User: How can a small protein grip a site that mixes greasy side chains, exposed strand backbone and charged groups that prefer to stay in water? My target is a Paenibacillus enzyme resembling the ribosomal protein S18 acetylase RimI.

Target: MALRIYTLQTLQETALWREAFAKGGLDRPIGYYADCFEANRGGTRITVLAEADGAIAGCGHVLKASGYALFREAGIAEVNDLNVLPEFRRRGVGGRLLDELEAIASRRYAPIGLGVGLDASYVPAQRMYANRGYGPDDRGLRLVRAPVEPGGLDRTADRLLYWAKALSAK

Starting minibinder: MSEKKKEELYKEFKEETLKYFPDITEEEVKNLFGHLYNKFLKKIPDDTKLKFRFKDDVLNIDVIE

Predicted complex (target, then binder):
């Protein structure tokens, strides 16, 4: 598998990303891709795309201003919306995306963090993040109720465990 | 920490967590406690008294003297 990771820079790349995610069953709300493109241009978000054998395989982002208030107040950037299309899963694409996001963050936004779910479906992600040094800090565990309204139909939606990692300057 | 003490702390932790997240599942509580145990509790002597407290979305562990 020939895998390339690159930063979103053009409207054409944005369109390819949307088309692939719509086809792959992970489409986002209609305005999401355009908002991401504009945020990338404005420097508040860095989106990376994975291309496997000439096809979009996944995405991930770093947000300068985290949606989680405690991270935002502490200056912790957020890795967000890390997704791999089903046909490309279990081939290391997620790890490669995270490698690039961490490299970007270490140059611009150390430290970084993320939110991860608690149910069994999230155990592989928790393991990957823990192996990369994400985890609770000395202040305790950060557990929040995920927002219910946007895109969610269940008021008992997932809880998110917020983990952070200090990145070494290189 | 002994398995007996670990089980006692799990029960206390579950009770406290349910106050703040009444709909949390047993699977979720076990996952969360696993991270808490590995990070903070594993090395604590059995005779140490602890209290779990949620404040501002952060789970805190207080040593009771």
């Amino acid at each position: 598998m020939a895998l390339r990771i690159y930063t979103l820079q053009t409207l054409q790349e944005t369109a390819l990303w949307r088309e692939a995610f719509a086809k792959g069953g992970l489409d986002r709300p209609i305005g999401y891709y355009a908002d991401c493109f504009e945020a990338n241009r404005g420097g508040t978000r860095i989106t990376v795309l994975a291309e496997a054998d000439g096809a979009i395989a996944g995405c991930g982002h770093v947000l300068k201003a985290s949606g989680y208030a405690l991270f935002r107040e502490a200056g912790i950037a957020e890795v967000n919306d890390l997704n791999v299309l089903p046909e490309f899963r279990r081939r290391g694409v997620g790890g490669r995306l995270l490698d690039e996001l961490e490299a970007i963050a270490s140059r611009r936004y150390a430290p970084i963090g993320l939110g991860v779910g608690l149910d069994a479906s999230y155990v592989p992600a928790q393991r990957m993040y823990a192996n990369r040094g994400y985890g609770p800090d000395d202040r305790g565990l950060r557990l929040v109720r995920a927002p219910v309204e946007p895109g969610g139909l269940d008021r008992t939606a997932d809880r998110l465990l917020y983990w952070a990692k200090a990145l070494s300057a290189k | 920490m002994s398995e007996k003490k670990k089980e006692e702390l799990y029960k206390e932790f579950k009770e406290e967590t349910l106050k703040y997240f009444p709909d949390i599942t047993e699977e979720e509580v076990k996952n969360l406690f696993g991270h808490l145990y590995n990070k903070f509790l594993k090395k604590i002597p059995d005779d140490t008294k602890l209290k779990f407290r949620f404040k501002d979305d952060v789970l805190n562990i207080d040593v009771i003297e």

Model: It has to cover the nonpolar surface while finding partners for the polar groups it buries. The starting binder lays its second helix against target L118, L141 and W163, and pairs a strand with the target backbone. Every structure and binding effect here comes from computation, not experiment. Each round is compared with the best design so far, the reference.

User: Is N60->D expected to increase the binder's affinity?

Model: No change is expected, so the reference stays. N60, on the second strand, only grazes target R139. Aspartate could attract that arginine, but the variant's placement is too uncertain to tell.

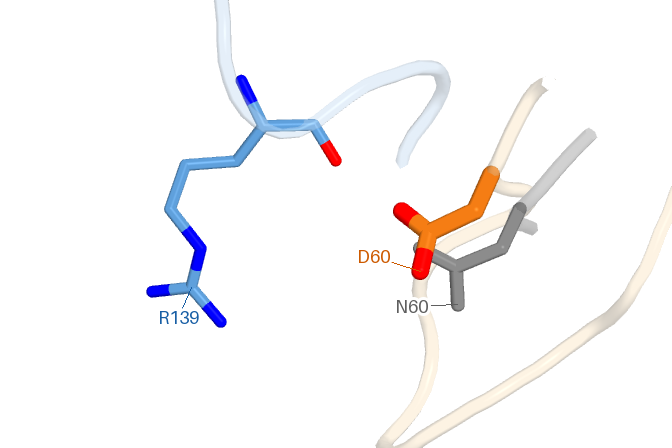
N60->D near target R139, with the old side chain gray, the new one orange and target residues blue. Dashes in these pictures mark polar contacts in a single prediction; the text counts only contacts that most of the models share.

User: Does the D56->E variant bind more tightly than the reference?

Model: No, predicted binding is essentially unchanged, and D56 stays. Either acid in this loop just brushes target L70, so the extra length apparently finds nothing to hold.

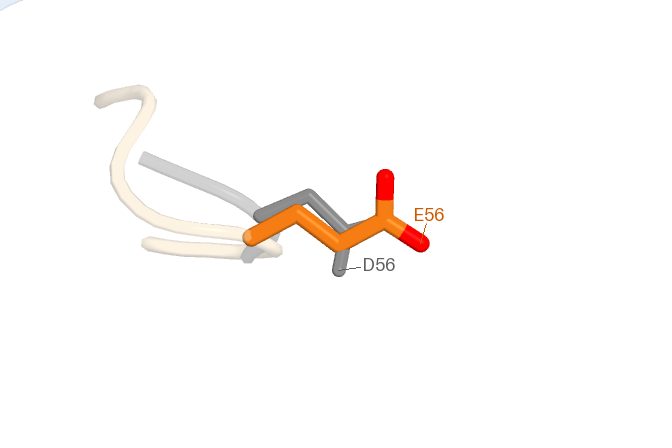
D56->E, with no target residue close enough to draw.

User: Would T17->V improve, impair or maintain binding?

Model: It is predicted to improve binding, and becomes the reference. Neither residue, in the first helix, steadily touches the target, and binder E28 loses its packing against target L118. A nonpolar valine might suit the binder's own fold, but the contacts don't explain the gain.

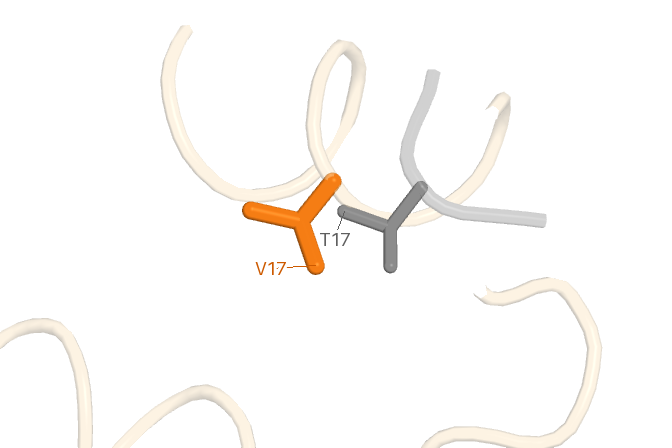
T17->V, with no target residue within drawing range.

User: Does E28->D improve binding, or is it a liability?

Model: It's a large predicted liability and is dropped. From the second helix, E28 forms a salt bridge with target R159 while lying against the like-charged target D119. The variant has no reliable bound arrangement. Aspartate keeps the charge but is one carbon shorter, which suggests that reach matters.

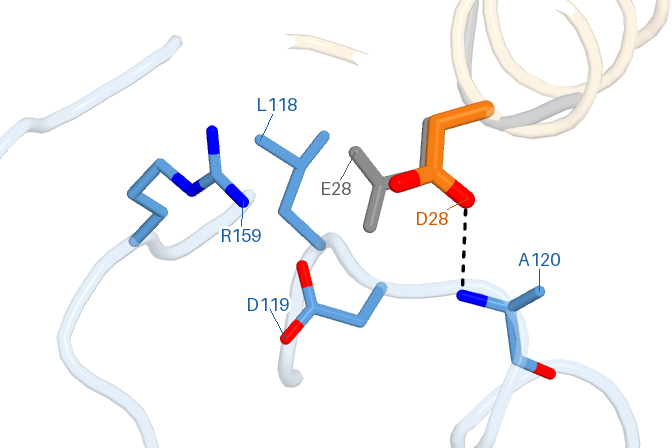
E28->D among target L118, D119, A120 and R159.

User: Is H35->I expected to raise affinity?

Model: No, a decrease is expected, so H35 stays. This second-helix histidine hydrogen-bonds to target Q126 and rests against target W163. Isoleucine touches target W163 and P136 but cannot make the hydrogen bond, which probably costs more than the packing returns.

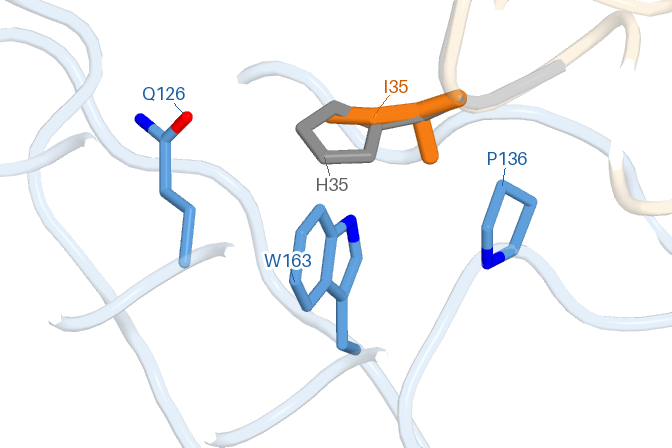
H35->I beside target Q126, P136 and W163.

User: Does L59->E give tighter binding than the reference?

Model: No, modelled binding is weaker, and it is set aside. L59, on the second strand, meets target L141 through both a backbone hydrogen bond and packing. Glutamate loses both and touches target V144 as the binder shifts. A charge seems poorly suited to this nonpolar stretch.

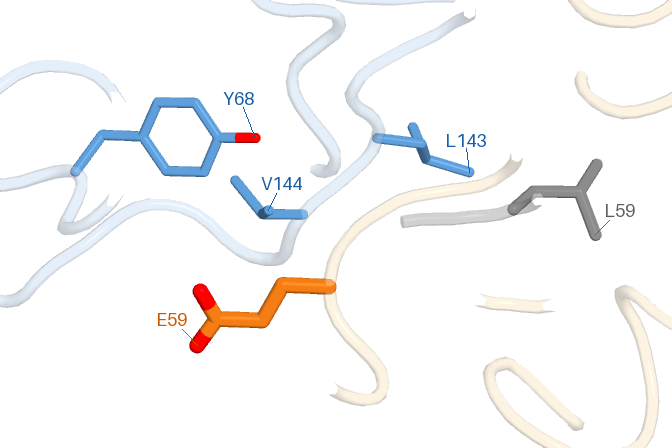
L59->E near target Y68, L143 and V144, with the old binder overlaid on the new pose.

User: What is the estimate for L36->H: improved, impaired or maintained?

Model: Greatly impaired, by prediction, so leucine remains. L36, in the second helix, lies against target P136, whereas the histidine variant cannot be placed with confidence. A polar ring may disturb the packing here or within the binder.

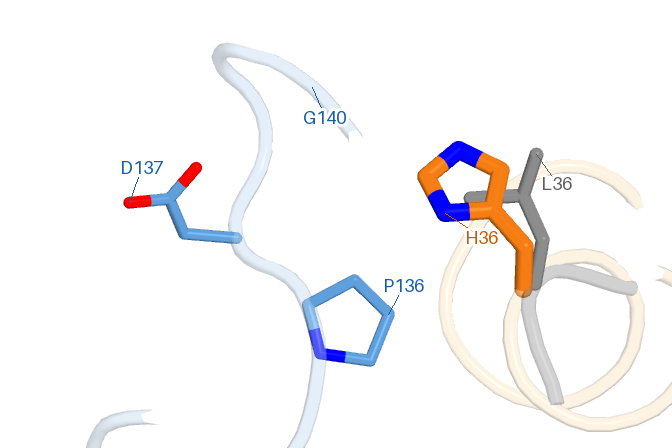
L36->H near target P136, D137 and G140.

User: Is L59->V a help or a liability?

Model: Neither; it's predicted to be neutral, and L59 stays. Valine gives up the packing against target L141 but keeps the backbone hydrogen bond. Taken with glutamate, this suggests that preserving the strand pairing matters more than leucine's size.

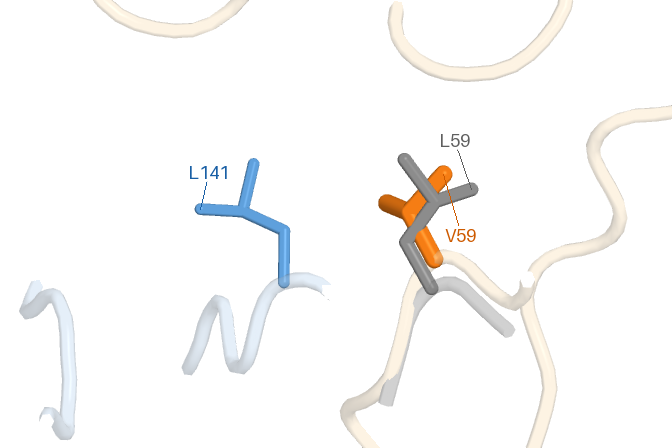
L59->V beside target L141.

User: Should we expect higher affinity from F13->L?

Model: Yes, an increase is expected, and it joins V17 in the reference. F13 reaches from the first helix to target L141, while leucine makes no lasting target contact. Binder E28 and N31 now meet target L118, and binder H35 meets target L161, although binder I24 and L32 lose contacts. The smaller residue may let the second helix settle differently.

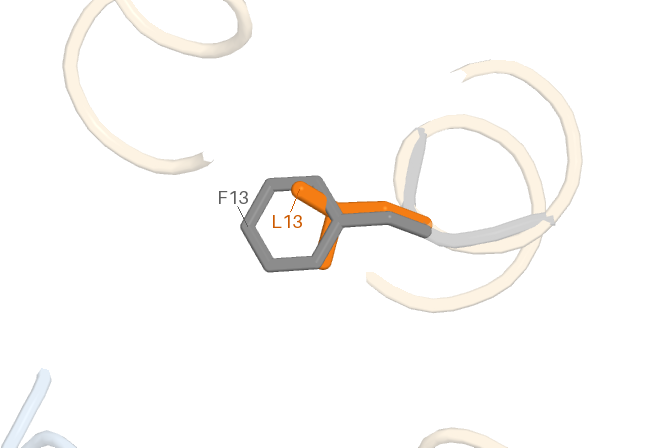
F13->L, with the old binder overlaid on the new pose and no target residue close enough to draw.

User: Does the F54->W variant bind more tightly?

Model: No, predicted binding is weaker, so F54 stays. Both rings reach from the first strand to target L143, and binder K39 even gains a salt bridge to target D138. The larger ring may fit less well in this arrangement, but the contacts give no clear cause.

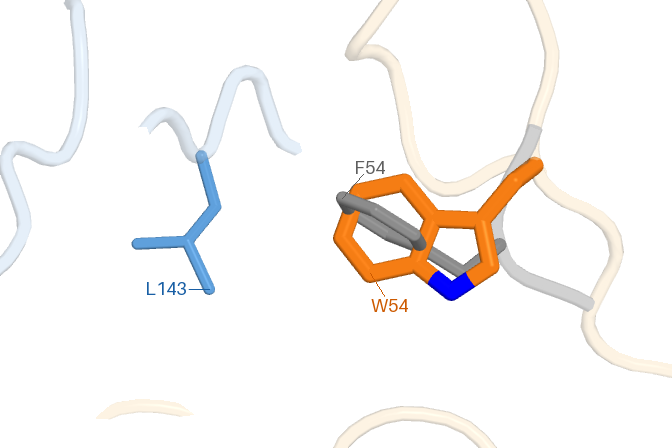
F54->W beside target L143.

User: Does H35->V seem likely to improve, impair or maintain binding?

Model: It is predicted to impair binding and isn't kept. Valine touches target L141 and W163, but loses histidine's contact with target L161 and its hydrogen bond to target Q126. Isoleucine also lacks that bond, strengthening the inference that it matters.

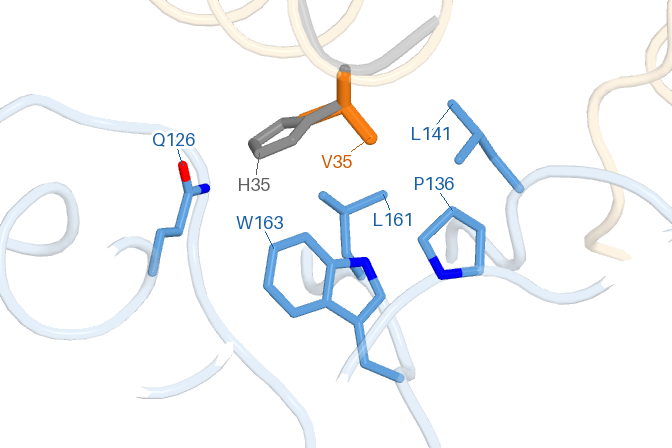
H35->V among target Q126, P136, L141, L161 and W163.

User: Does D57->W improve binding, or count against it?

Model: It counts heavily against predicted binding, and D57 remains. This loop aspartate nestles against target Y68 and V144, with a backbone hydrogen bond to target L143. No dependable complex emerges with tryptophan, perhaps because its bulk disrupts the turn into the pairing strand.

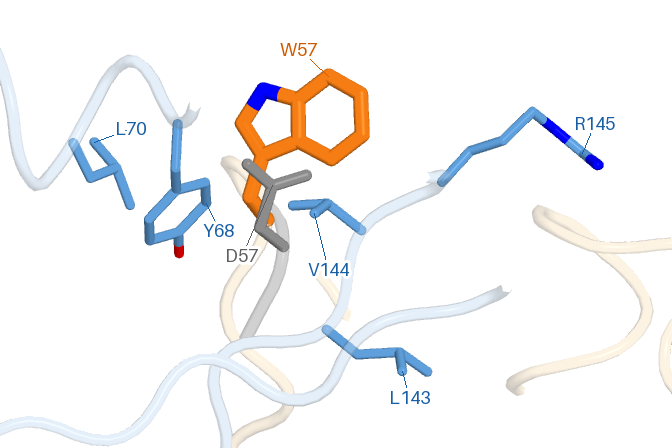
D57->W near target Y68, L70, L143, V144 and R145.

User: Is D57->R expected to increase affinity?

Model: No, a large decrease is expected, and it is dropped too. Arginine still touches target V144, but loses target Y68 and the backbone bond to target L143. Both replacements suggest that this turn prefers a small residue, possibly an acidic one.

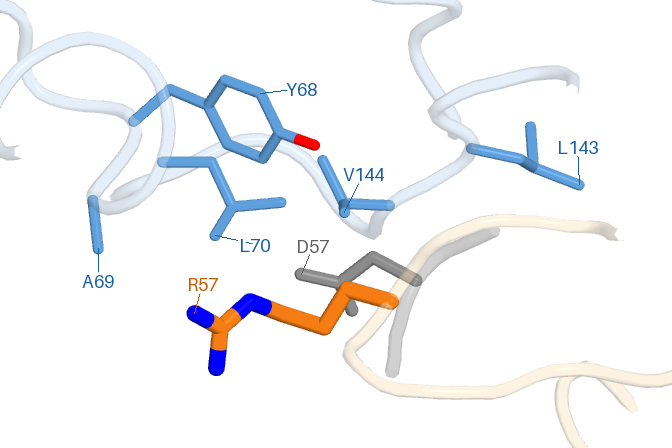
D57->R near target Y68, A69, L70, L143 and V144.

User: Does the I44->A variant hold the target more tightly than the reference?

Model: Yes, it is predicted to bind more tightly, and is carried forward with L13 and V17. Neither residue in this loop steadily touches the target, yet the binder shifts and its strand pairing slides by two residues. Binder D57 now pairs with target R145 instead of L143, and binder L59 with target L143. Binder Y20 gains a backbone hydrogen bond to target R145 and binder F40 meets target P136, while binder F54 leaves target L143. The benefit is presumably indirect, through this repositioning.

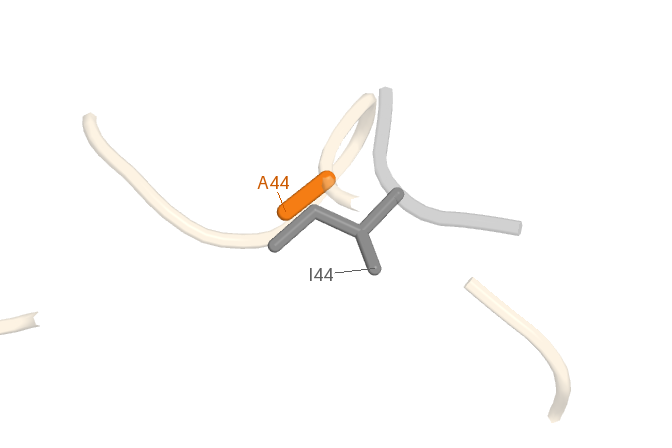
I44->A, with no target residue near enough to show.

User: Estimate whether E28->Y improves, impairs or maintains binding.

Model: It sharply impairs predicted binding, so E28 stays. Glutamate lies against target L118 and D119 and bridges to target R159; with tyrosine, the binder's position is uncertain. Together with the aspartate result, this implies a need for both charge and length.

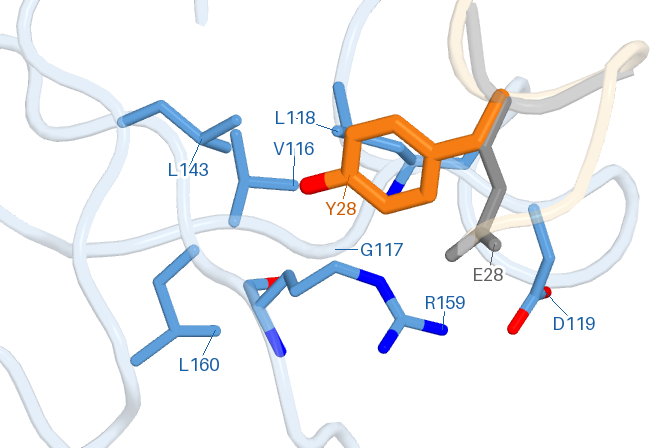
E28->Y overlaid on the earlier design's pose, near target L118, D119, L143 and R159.

User: On the current reference, is F54->W an improvement or a liability?

Model: Neither; it's computed to be neutral and isn't adopted. F54 now only skims target R145, and tryptophan rests against that arginine without evident benefit. The same replacement is unfavorable beside target L143, so its cost seems to depend on how the binder sits.

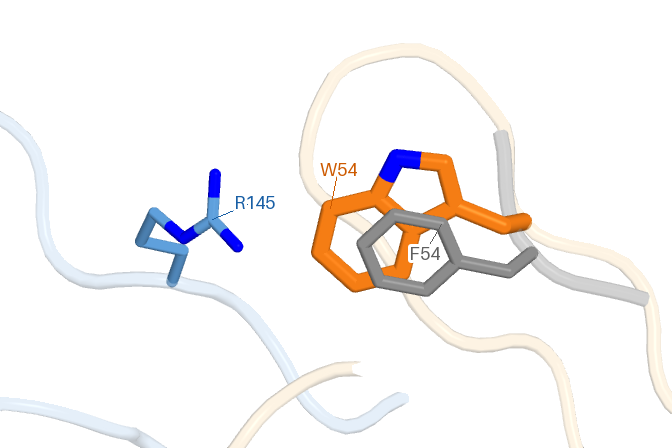
F54->W beside target R145.

User: Is an affinity gain expected from I61->F?

Model: No change is expected, so I61 stays. Both residues, on the second strand, touch target L141 and hydrogen-bond to its backbone. Phenylalanine also reaches target L143, but binder D62 loses its salt bridge to target R142, possibly cancelling the added packing.

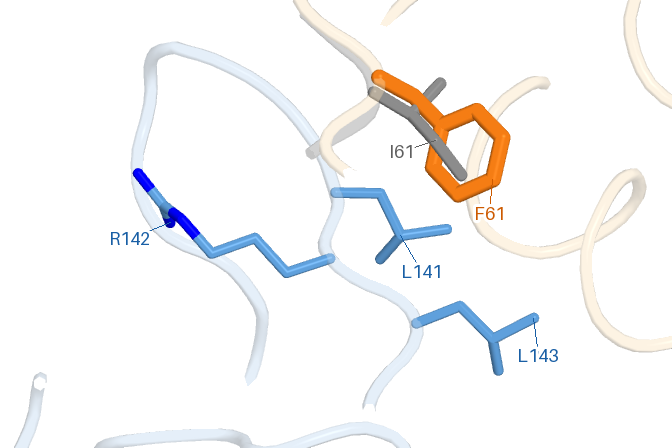
I61->F beside target L141, R142 and L143.

User: Does V63->S tighten binding?

Model: No, modelled binding is about the same, and valine is retained. V63, late in the second strand, makes a backbone hydrogen bond to target R139 that the serine variant lacks. New contacts elsewhere, including a salt bridge from binder K39 to target D138, may compensate.

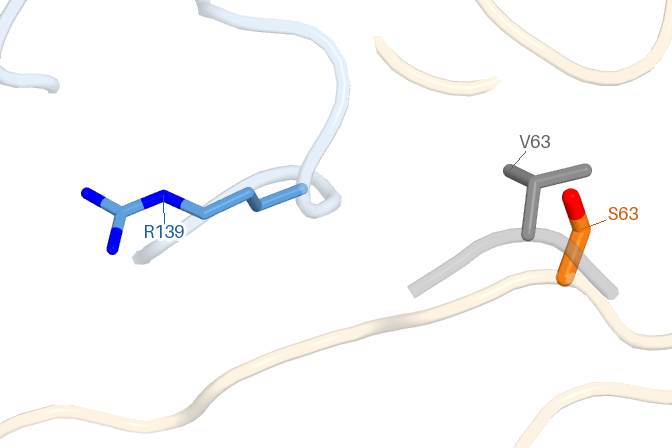
V63->S near target R139.

User: Would F21->H improve, impair or maintain binding?

Model: It is predicted to impair binding, so F21 stays. This loop phenylalanine sits against target L143, V144, R145 and R159. Histidine adds a hydrogen bond to target R159 but loses target V144, and binder D57 loses its hold on target R145. A nonpolar ring probably better suits this patch of aliphatic side chains and arginine stems.

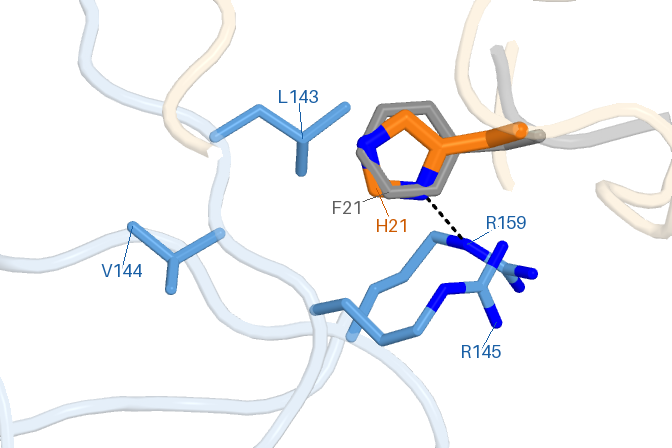
F21->H among target L143, V144, R145 and R159.

User: Which design is best overall?

Model: The one carrying F13->L, T17->V and I44->A. Its predicted binding is far better than the start's, and its interface is modelled with confidence, although none of the new side chains steadily touches the target.

Final sequence: MSEKKKEELYKELKEEVLKYFPDITEEEVKNLFGHLYNKFLKKAPDDTKLKFRFKDDVLNIDVIE

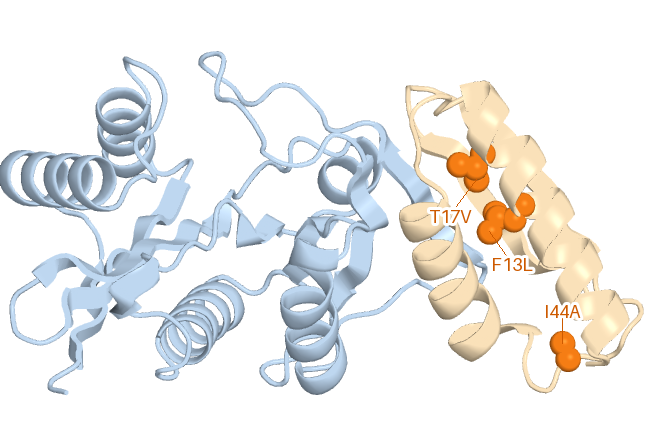
The final complex, with the target pale blue, the binder pale orange and side chains that differ from the start as orange spheres.

User: What does this target want from a binder?

Model: The predictions favor a strand that pairs through binder positions 57, 59, 61 and 63 with target R145, L143, L141 and R139. On the binder, they favor a compact aspartate at 57 and nonpolar residues at 59 and 61, where size has some latitude. Alongside the strand, they favor phenylalanine at 21 against target L143 and V144, glutamate at 28 to reach target R159, histidine at 35 to bond with target Q126 beside W163, and leucine at 36 against target L141.

They argue against shortening or neutralizing binder E28, making 35 purely aliphatic, putting histidine at 21 or 36, placing an acid at 59, or adding bulk at 57. Away from direct contact, they favor smaller nonpolar residues at 13 and 44 and valine at 17, probably because these influence how the binder presents its helix and strand.